A binder for this bacterial DUF1579 domain-containing protein has to cover a chemically mixed surface: hydrophobic helices, strands bearing proline and leucine, and loops with exposed backbone. Burying nonpolar groups is generally favorable, but any polar group that loses its water needs a new hydrogen-bonding partner.

The target sequence is: MNLFTAIRPMRLWLFLALFGLAGPAWSGSANDFDFWLGQWNLTWGSDGQATNQVSRILDEQVILEQFDARPGDQLAGMSVTVYDAKADQWKQTWVDNTGAYLDFTGGLAPDGSMELFRPAQTAEGQPMLQRMVWYNIRPNSLDWNWERSTDGGASWQTVWKIHYERQPDGR

The starting design, a 64-residue minibinder with two helices, is: MKEKIVKILKKLQVSLSEGLGLFFLKAKRRIKDKEKKEKLQKEHKEFMKDFFEFFKELIEEVEK

Nothing here has been tested at the bench, so all structures and effects on binding are computed predictions. Each design is made from, and compared with, the best one so far, called the incumbent.

## Design 1: Leu25Trp

Leu25Trp, in the binder's first helix, scores below the starting design. Leu25 lies against the target's Phe117, Gly153 and Trp156. Tryptophan may be too bulky for that space, but the mutant cannot be placed with confidence, so its contacts are unknown. Leucine stays.

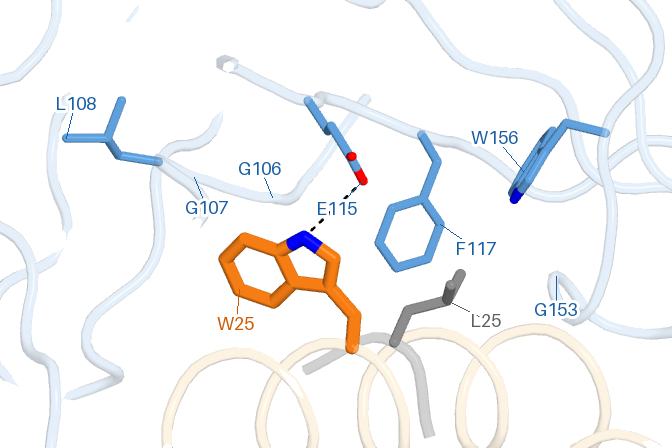
Leu25Trp near target Phe117, Gly153 and Trp156, with the old side chain in gray, the new one in orange and target residues in blue. Throughout, dashed lines are the polar contacts of just the one model drawn; the text follows the consensus of the predictions, so the two can differ.

## Design 2: Phe24Tyr

With Phe24Tyr, predicted affinity is higher, and this design becomes the incumbent. On the first helix, phenylalanine only grazes target Phe15, and tyrosine just as lightly brushes target Gly152 and Gly153. Elsewhere, binder Phe23 and Ile31 gain contacts with target Leu16 and Phe19, while binder Leu25 and His44 lose target Gly153. The benefit may come from this resettling, since the added hydroxyl has no evident hydrogen-bonding partner.

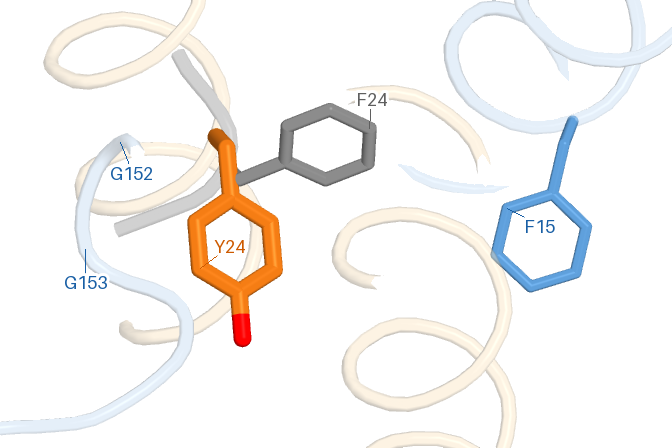
Phe24Tyr with target Phe15, Gly152 and Gly153.

## Design 3: Lys34Pro

Lys34Pro scores about level with the incumbent and is not kept. Neither residue makes lasting contact with the target, although some packing on the target's helical region is rearranged. Proline usually disrupts helices, but this position lies at the start of the second helix, where it is probably easier to accommodate.

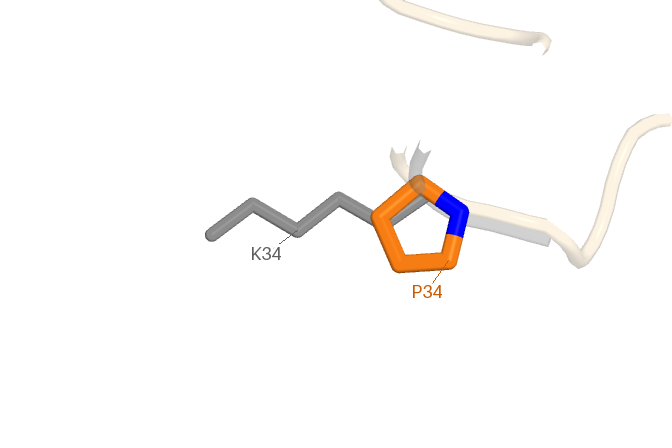
Lys34Pro, with no target residue near enough to be drawn.

## Design 4: Arg29Asn and Arg30Trp

The design combining Arg29Asn and Arg30Trp is predicted to bind worse. At the end of the first helix, Arg29 hydrogen-bonds to the backbone of target Asp88 and lies along target Gly106 to Leu108. Arg30 forms a salt bridge with that aspartate and a backbone-to-backbone hydrogen bond with target Trp26.

In the mutant the binder shifts, Asn29 meets target Ala109 and Pro110, and Trp30 finds no stable partner. Losing the polar links is a plausible cause, but the cost cannot be assigned to either mutation alone. Both arginines stay.

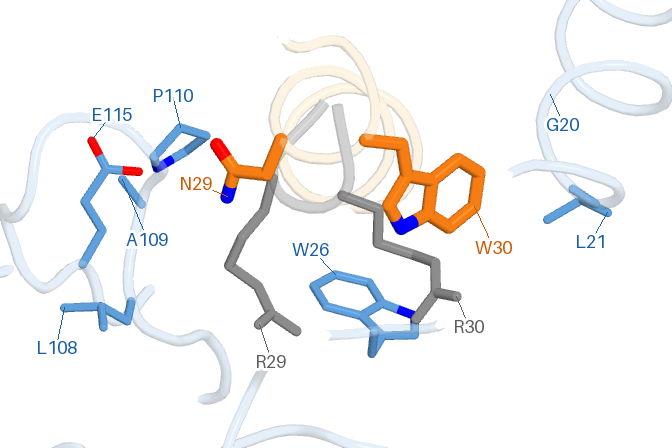
Arg29Asn and Arg30Trp among target residues including Leu21, Trp26, Ala109 and Pro110.

## Design 5: Lys37Arg

Lys37Arg, in the second helix, scores far above the incumbent and is carried forward. Lysine has no persistent target contact, whereas arginine rests against target Pro110. The charge is unchanged, which suggests that arginine's reach and flat guanidinium group suit the proline ring. Binder Phe23, Arg30 and Ile31 also settle against target Trp13, Leu21 and Gly20, respectively, and binder Lys28 is no longer near the like charge of target Arg131, so the gain may have several sources.

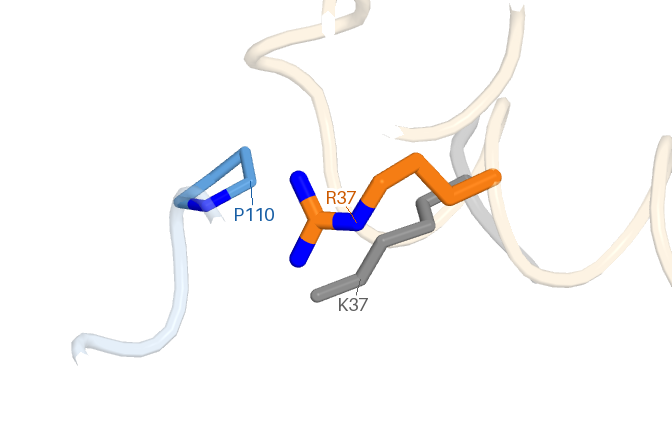
Lys37Arg beside target Pro110.

## Design 6: Arg30Lys

Predicted affinity is essentially unchanged by Arg30Lys. Lysine gives up packing against target Leu21 but preserves the salt bridge to target Asp88 and the backbone hydrogen bond with target Trp26. Either positive side chain appears to serve, and the incumbent keeps arginine.

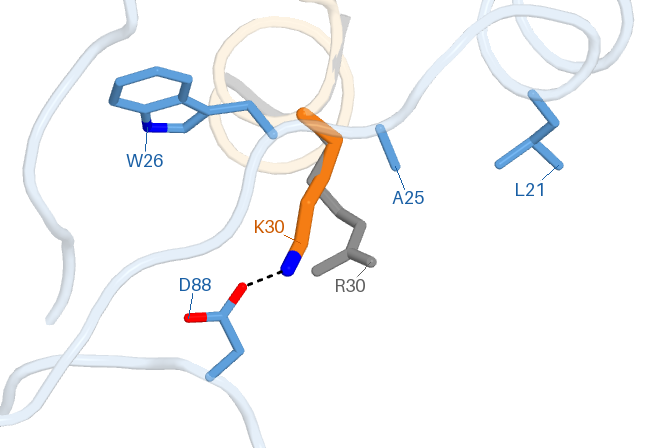
Arg30Lys with target Leu21, Ala25, Trp26 and Asp88.

## Design 7: Lys26Leu

With Lys26Leu, in the first helix, the design is predicted to bind far worse. Lysine only skims target Ala87, and leucine has no regular partner. Binder Lys32 and Lys36 lose contact with target Pro24 and Phe19, but these modest changes do not explain so large a drop. Lys26 is retained.

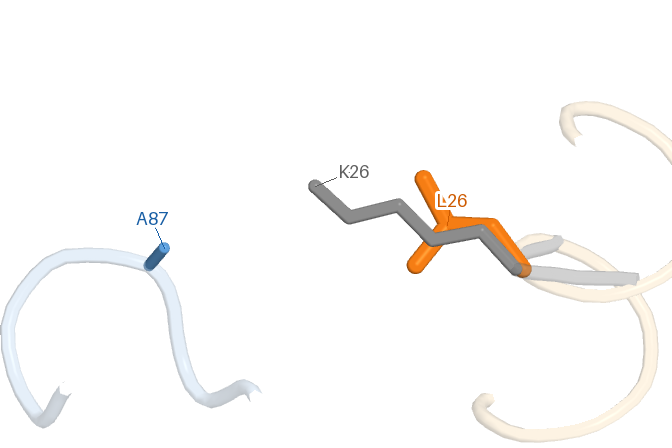
Lys26Leu near target Ala87.

## Design 8: Glu18Asn and Ala27Val

Together, Glu18Asn and Ala27Val score above the incumbent, and both first-helix mutations are kept. Glu18 touches only target Pro119. Asn18 also reaches target Pro127 and Leu129 and hydrogen-bonds to the backbone of target Ala120 and Met128. A neutral amide can both donate and accept hydrogen bonds, and is less costly to bury than a carboxylate.

Meanwhile, Val27 nestles against target Ala17 and Leu21, where alanine scarcely reaches the leucine. Both changes make chemical sense, but their contributions are not separated.

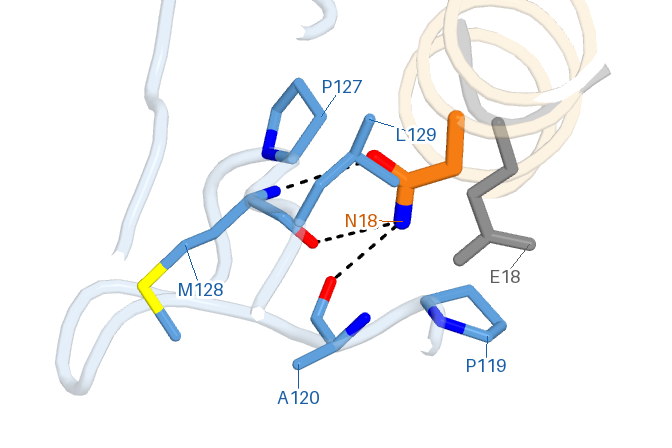
Glu18Asn with target Pro119, Ala120, Pro127, Met128 and Leu129.

## Design 9: Val14Trp and Glu43Arg

Predicted affinity is lower with Val14Trp and Glu43Arg, so neither is adopted. On the first helix, Trp14 keeps valine's contact with target Pro127, trades target Gln121 for Pro119 and Ala120, and hydrogen-bonds to that alanine's backbone. On the second, Arg43 touches target Leu12 and Leu16 just as glutamate does. The contacts leave the loss unexplained; added bulk or reversed charge could be responsible.

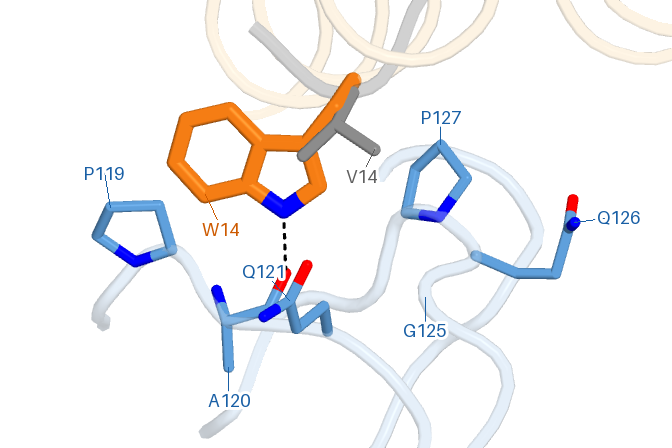
Val14Trp among target residues including Pro119, Ala120, Gln121 and Pro127.

## Design 10: Tyr24Arg

Tyr24Arg scores far below the incumbent. Tyr24 by now sits against target Gly153. Arginine hydrogen-bonds to that glycine's backbone and touches target Trp13, while binder Leu25 loses its contact with the glycine. Placing a charge where an aromatic ring sat may cost more than the hydrogen bond and some new packing elsewhere repay. Tyrosine stays.

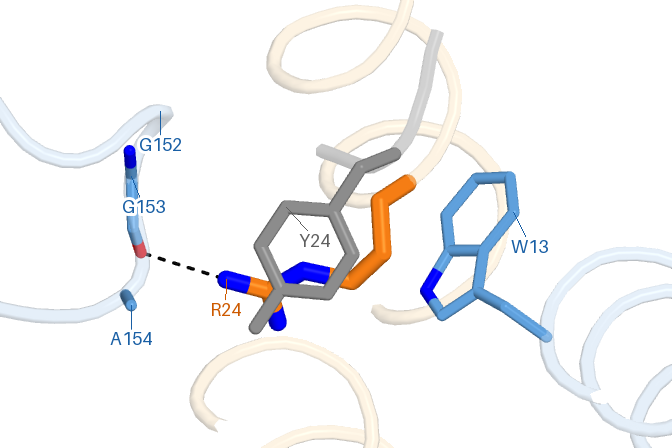
Tyr24Arg with target Trp13, Gly152, Gly153 and Ala154.

## Design 11: Lys32Ile

Lys32Ile, in the loop between the binder's helices, is predicted to bind about as well as the incumbent. Both residues lie against target Pro24, Ala25 and Trp26, which suggests that lysine contributes here through packing more than charge. The mutation is not carried forward.

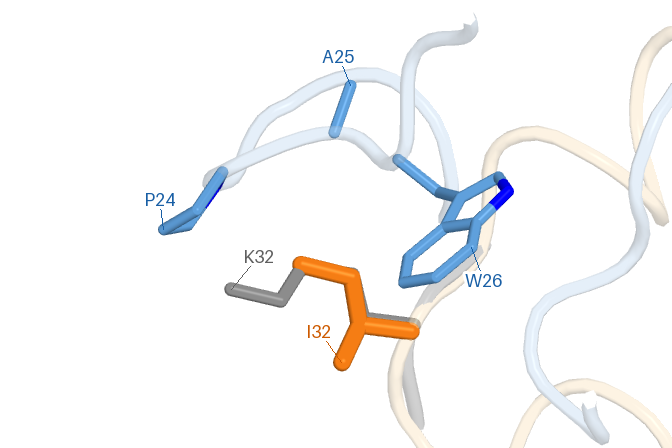
Lys32Ile beside target Pro24, Ala25 and Trp26.

## Design 12: Arg29Leu and Glu57Lys

Arg29Leu with Glu57Lys leaves predicted affinity about the same, and the incumbent stands. Leu29 loses the hydrogen bond to target Asp88 but still covers target Gly106 and Gly107, exchanging Leu108 for Ala109 and Phe117. Late in the second helix, Lys57 loses glutamate's hydrogen bond to the backbone of target Met1 and hardly touches it. Neither bond seems essential, though leucine's new packing may be compensating.

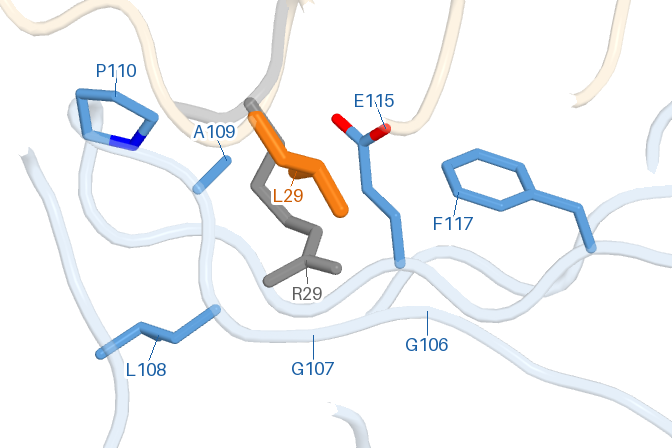
Arg29Leu among target residues including Gly106, Gly107, Ala109 and Phe117.

## Design 13: Lys7Glu and Gln13Leu

The first-helix pair Lys7Glu and Gln13Leu scores on a par with the incumbent and is set aside. Position 7 does not engage the target with either charge. Leu13 makes firmer contact with target Pro127 than glutamine does, but perhaps adds little because binder Val14, Ser17, Asn18 and Phe52 already surround that proline.

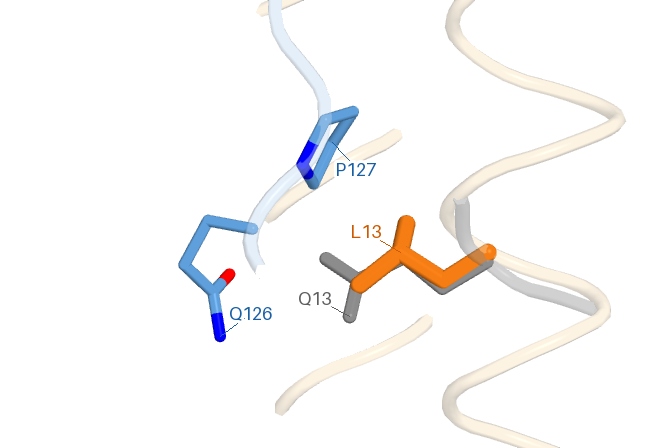
Gln13Leu near target Gln126 and Pro127.

## Design 14: Arg30Tyr

Arg30Tyr makes no appreciable difference to predicted affinity. The salt bridge to target Asp88 and the backbone bond with target Trp26 disappear, but tyrosine hydrogen-bonds to the aspartate and leans on target Pro24. Binder Lys26 and Arg29 also gain hydrogen bonds to the target backbone. Other polar links can apparently replace the charge pair. Arginine remains.

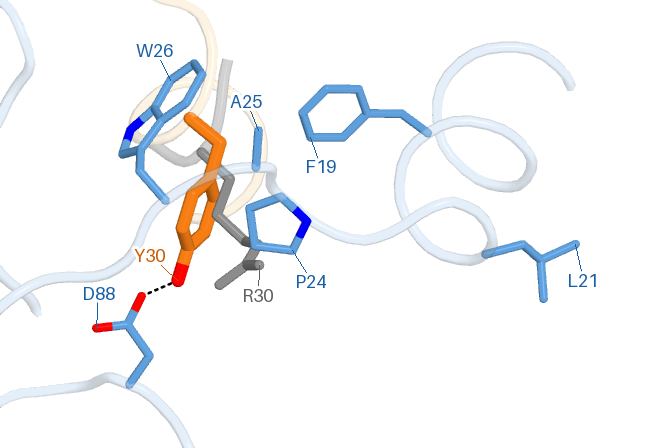
Arg30Tyr among target residues including Pro24, Trp26 and Asp88.

## Design 15: Arg30Lys and Gln41Asp

A design carrying Arg30Lys and Gln41Asp scores much like the incumbent and is not kept. Lys30 again preserves the links to target Trp26 and Asp88, here adding a bond to the aspartate's backbone. On the second helix, Asp41 loses glutamine's hydrogen bond to the backbone of target Ala154. Since Arg30Lys alone is neutral in an earlier design, Gln41's bond probably contributes little.

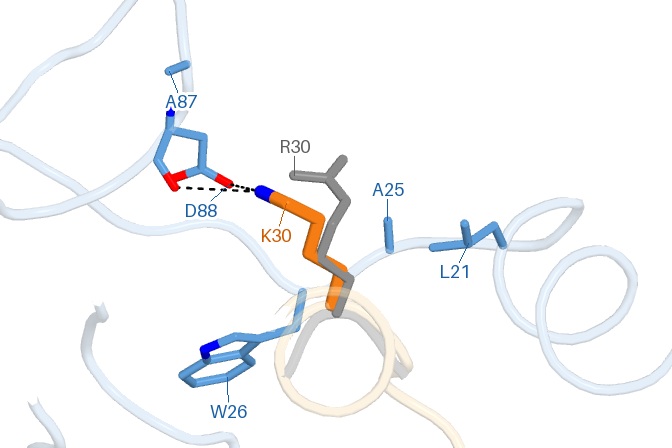
Arg30Lys with target Leu21, Ala25, Trp26, Ala87 and Asp88.

## Design 16: Tyr24Phe and Arg30Lys

With Tyr24Phe and Arg30Lys, predicted affinity holds steady, and the incumbent is unchanged. Phe24 loses tyrosine's contact with target Gly153, which binder His44 picks up, while Lys30 maintains the links to target Trp26 and Asp88. Tyrosine's earlier advantage therefore seems to depend on the surrounding sequence, with no fixed need for its hydroxyl.

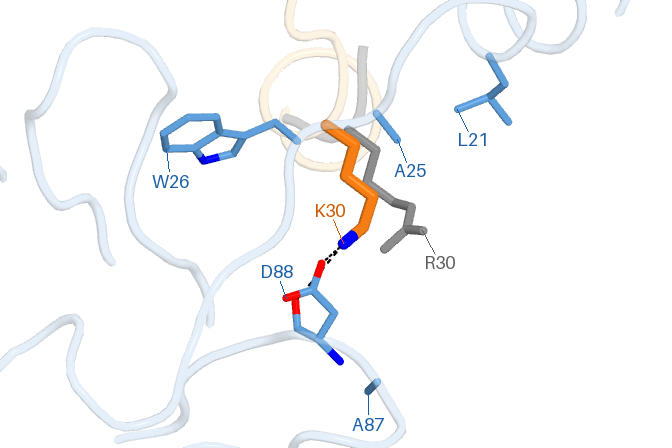
Arg30Lys near target residues including Trp26, Ala87 and Asp88.

## Design 17: Met48Ile

Met48Ile, in the second helix, is predicted to bind neither better nor worse. Methionine spans target Asp151 and Gly152, while the shorter, branched isoleucine touches only the aspartate. This loop seems to accept either nonpolar shape, and methionine stays.

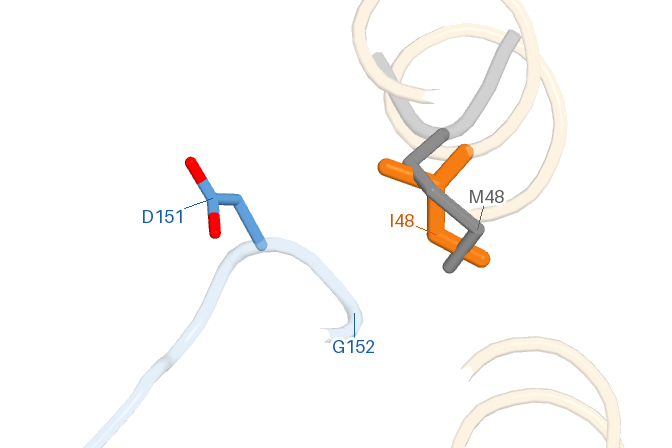
Met48Ile beside target Asp151 and Gly152.

## What this target wants from a binder

The best overall is design 8, which carries Glu18Asn, Phe24Tyr, Ala27Val and Lys37Arg. It scores far above the start, and its interface is predicted with confidence.

Its sequence is: MKEKIVKILKKLQVSLSNGLGLFYLKVKRRIKDKEKREKLQKEHKEFMKDFFEFFKELIEEVEK

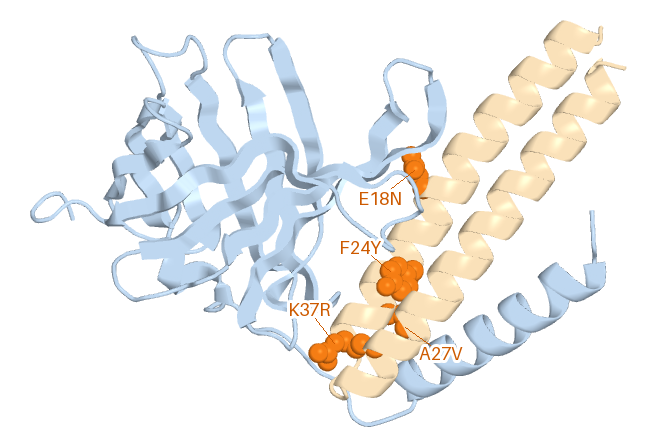
The final complex, with the target in pale blue, the binder in pale orange and side chains that differ from the start as orange spheres.

On the binder's first helix, the predictions favor an aromatic ring at 24 and leucine at 25, the latter against target Phe117 and Trp156. They also favor, as a pair, a neutral amide at 18 to bond with the target's strand backbone and a small hydrophobic side chain at 27 to meet its helix. Position 26 is best left as lysine despite its scant contact. Position 30 accepts arginine, lysine or tyrosine, each a polar partner for target Asp88.

On the second helix, the clearest predicted preference is arginine at 37, against target Pro110. Binder His44, Phe47 and Phe52 also line the interface, as do Leu22 and Phe23 on the first helix, but no alternatives to them are examined. Positions 7, 13, 32, 34, 41, 48 and 57 tolerate the mutations tried, and 29 tolerates leucine alongside Glu57Lys.

The predictions weigh most heavily against arginine at 24 and leucine at 26. They also disfavor tryptophan at 25, Arg29Asn with Arg30Trp, and Val14Trp with Glu43Arg. Overall they appear to favor side chains matched to the local size and polarity of the target, since an added hydrogen bond or contact does not reliably raise predicted affinity.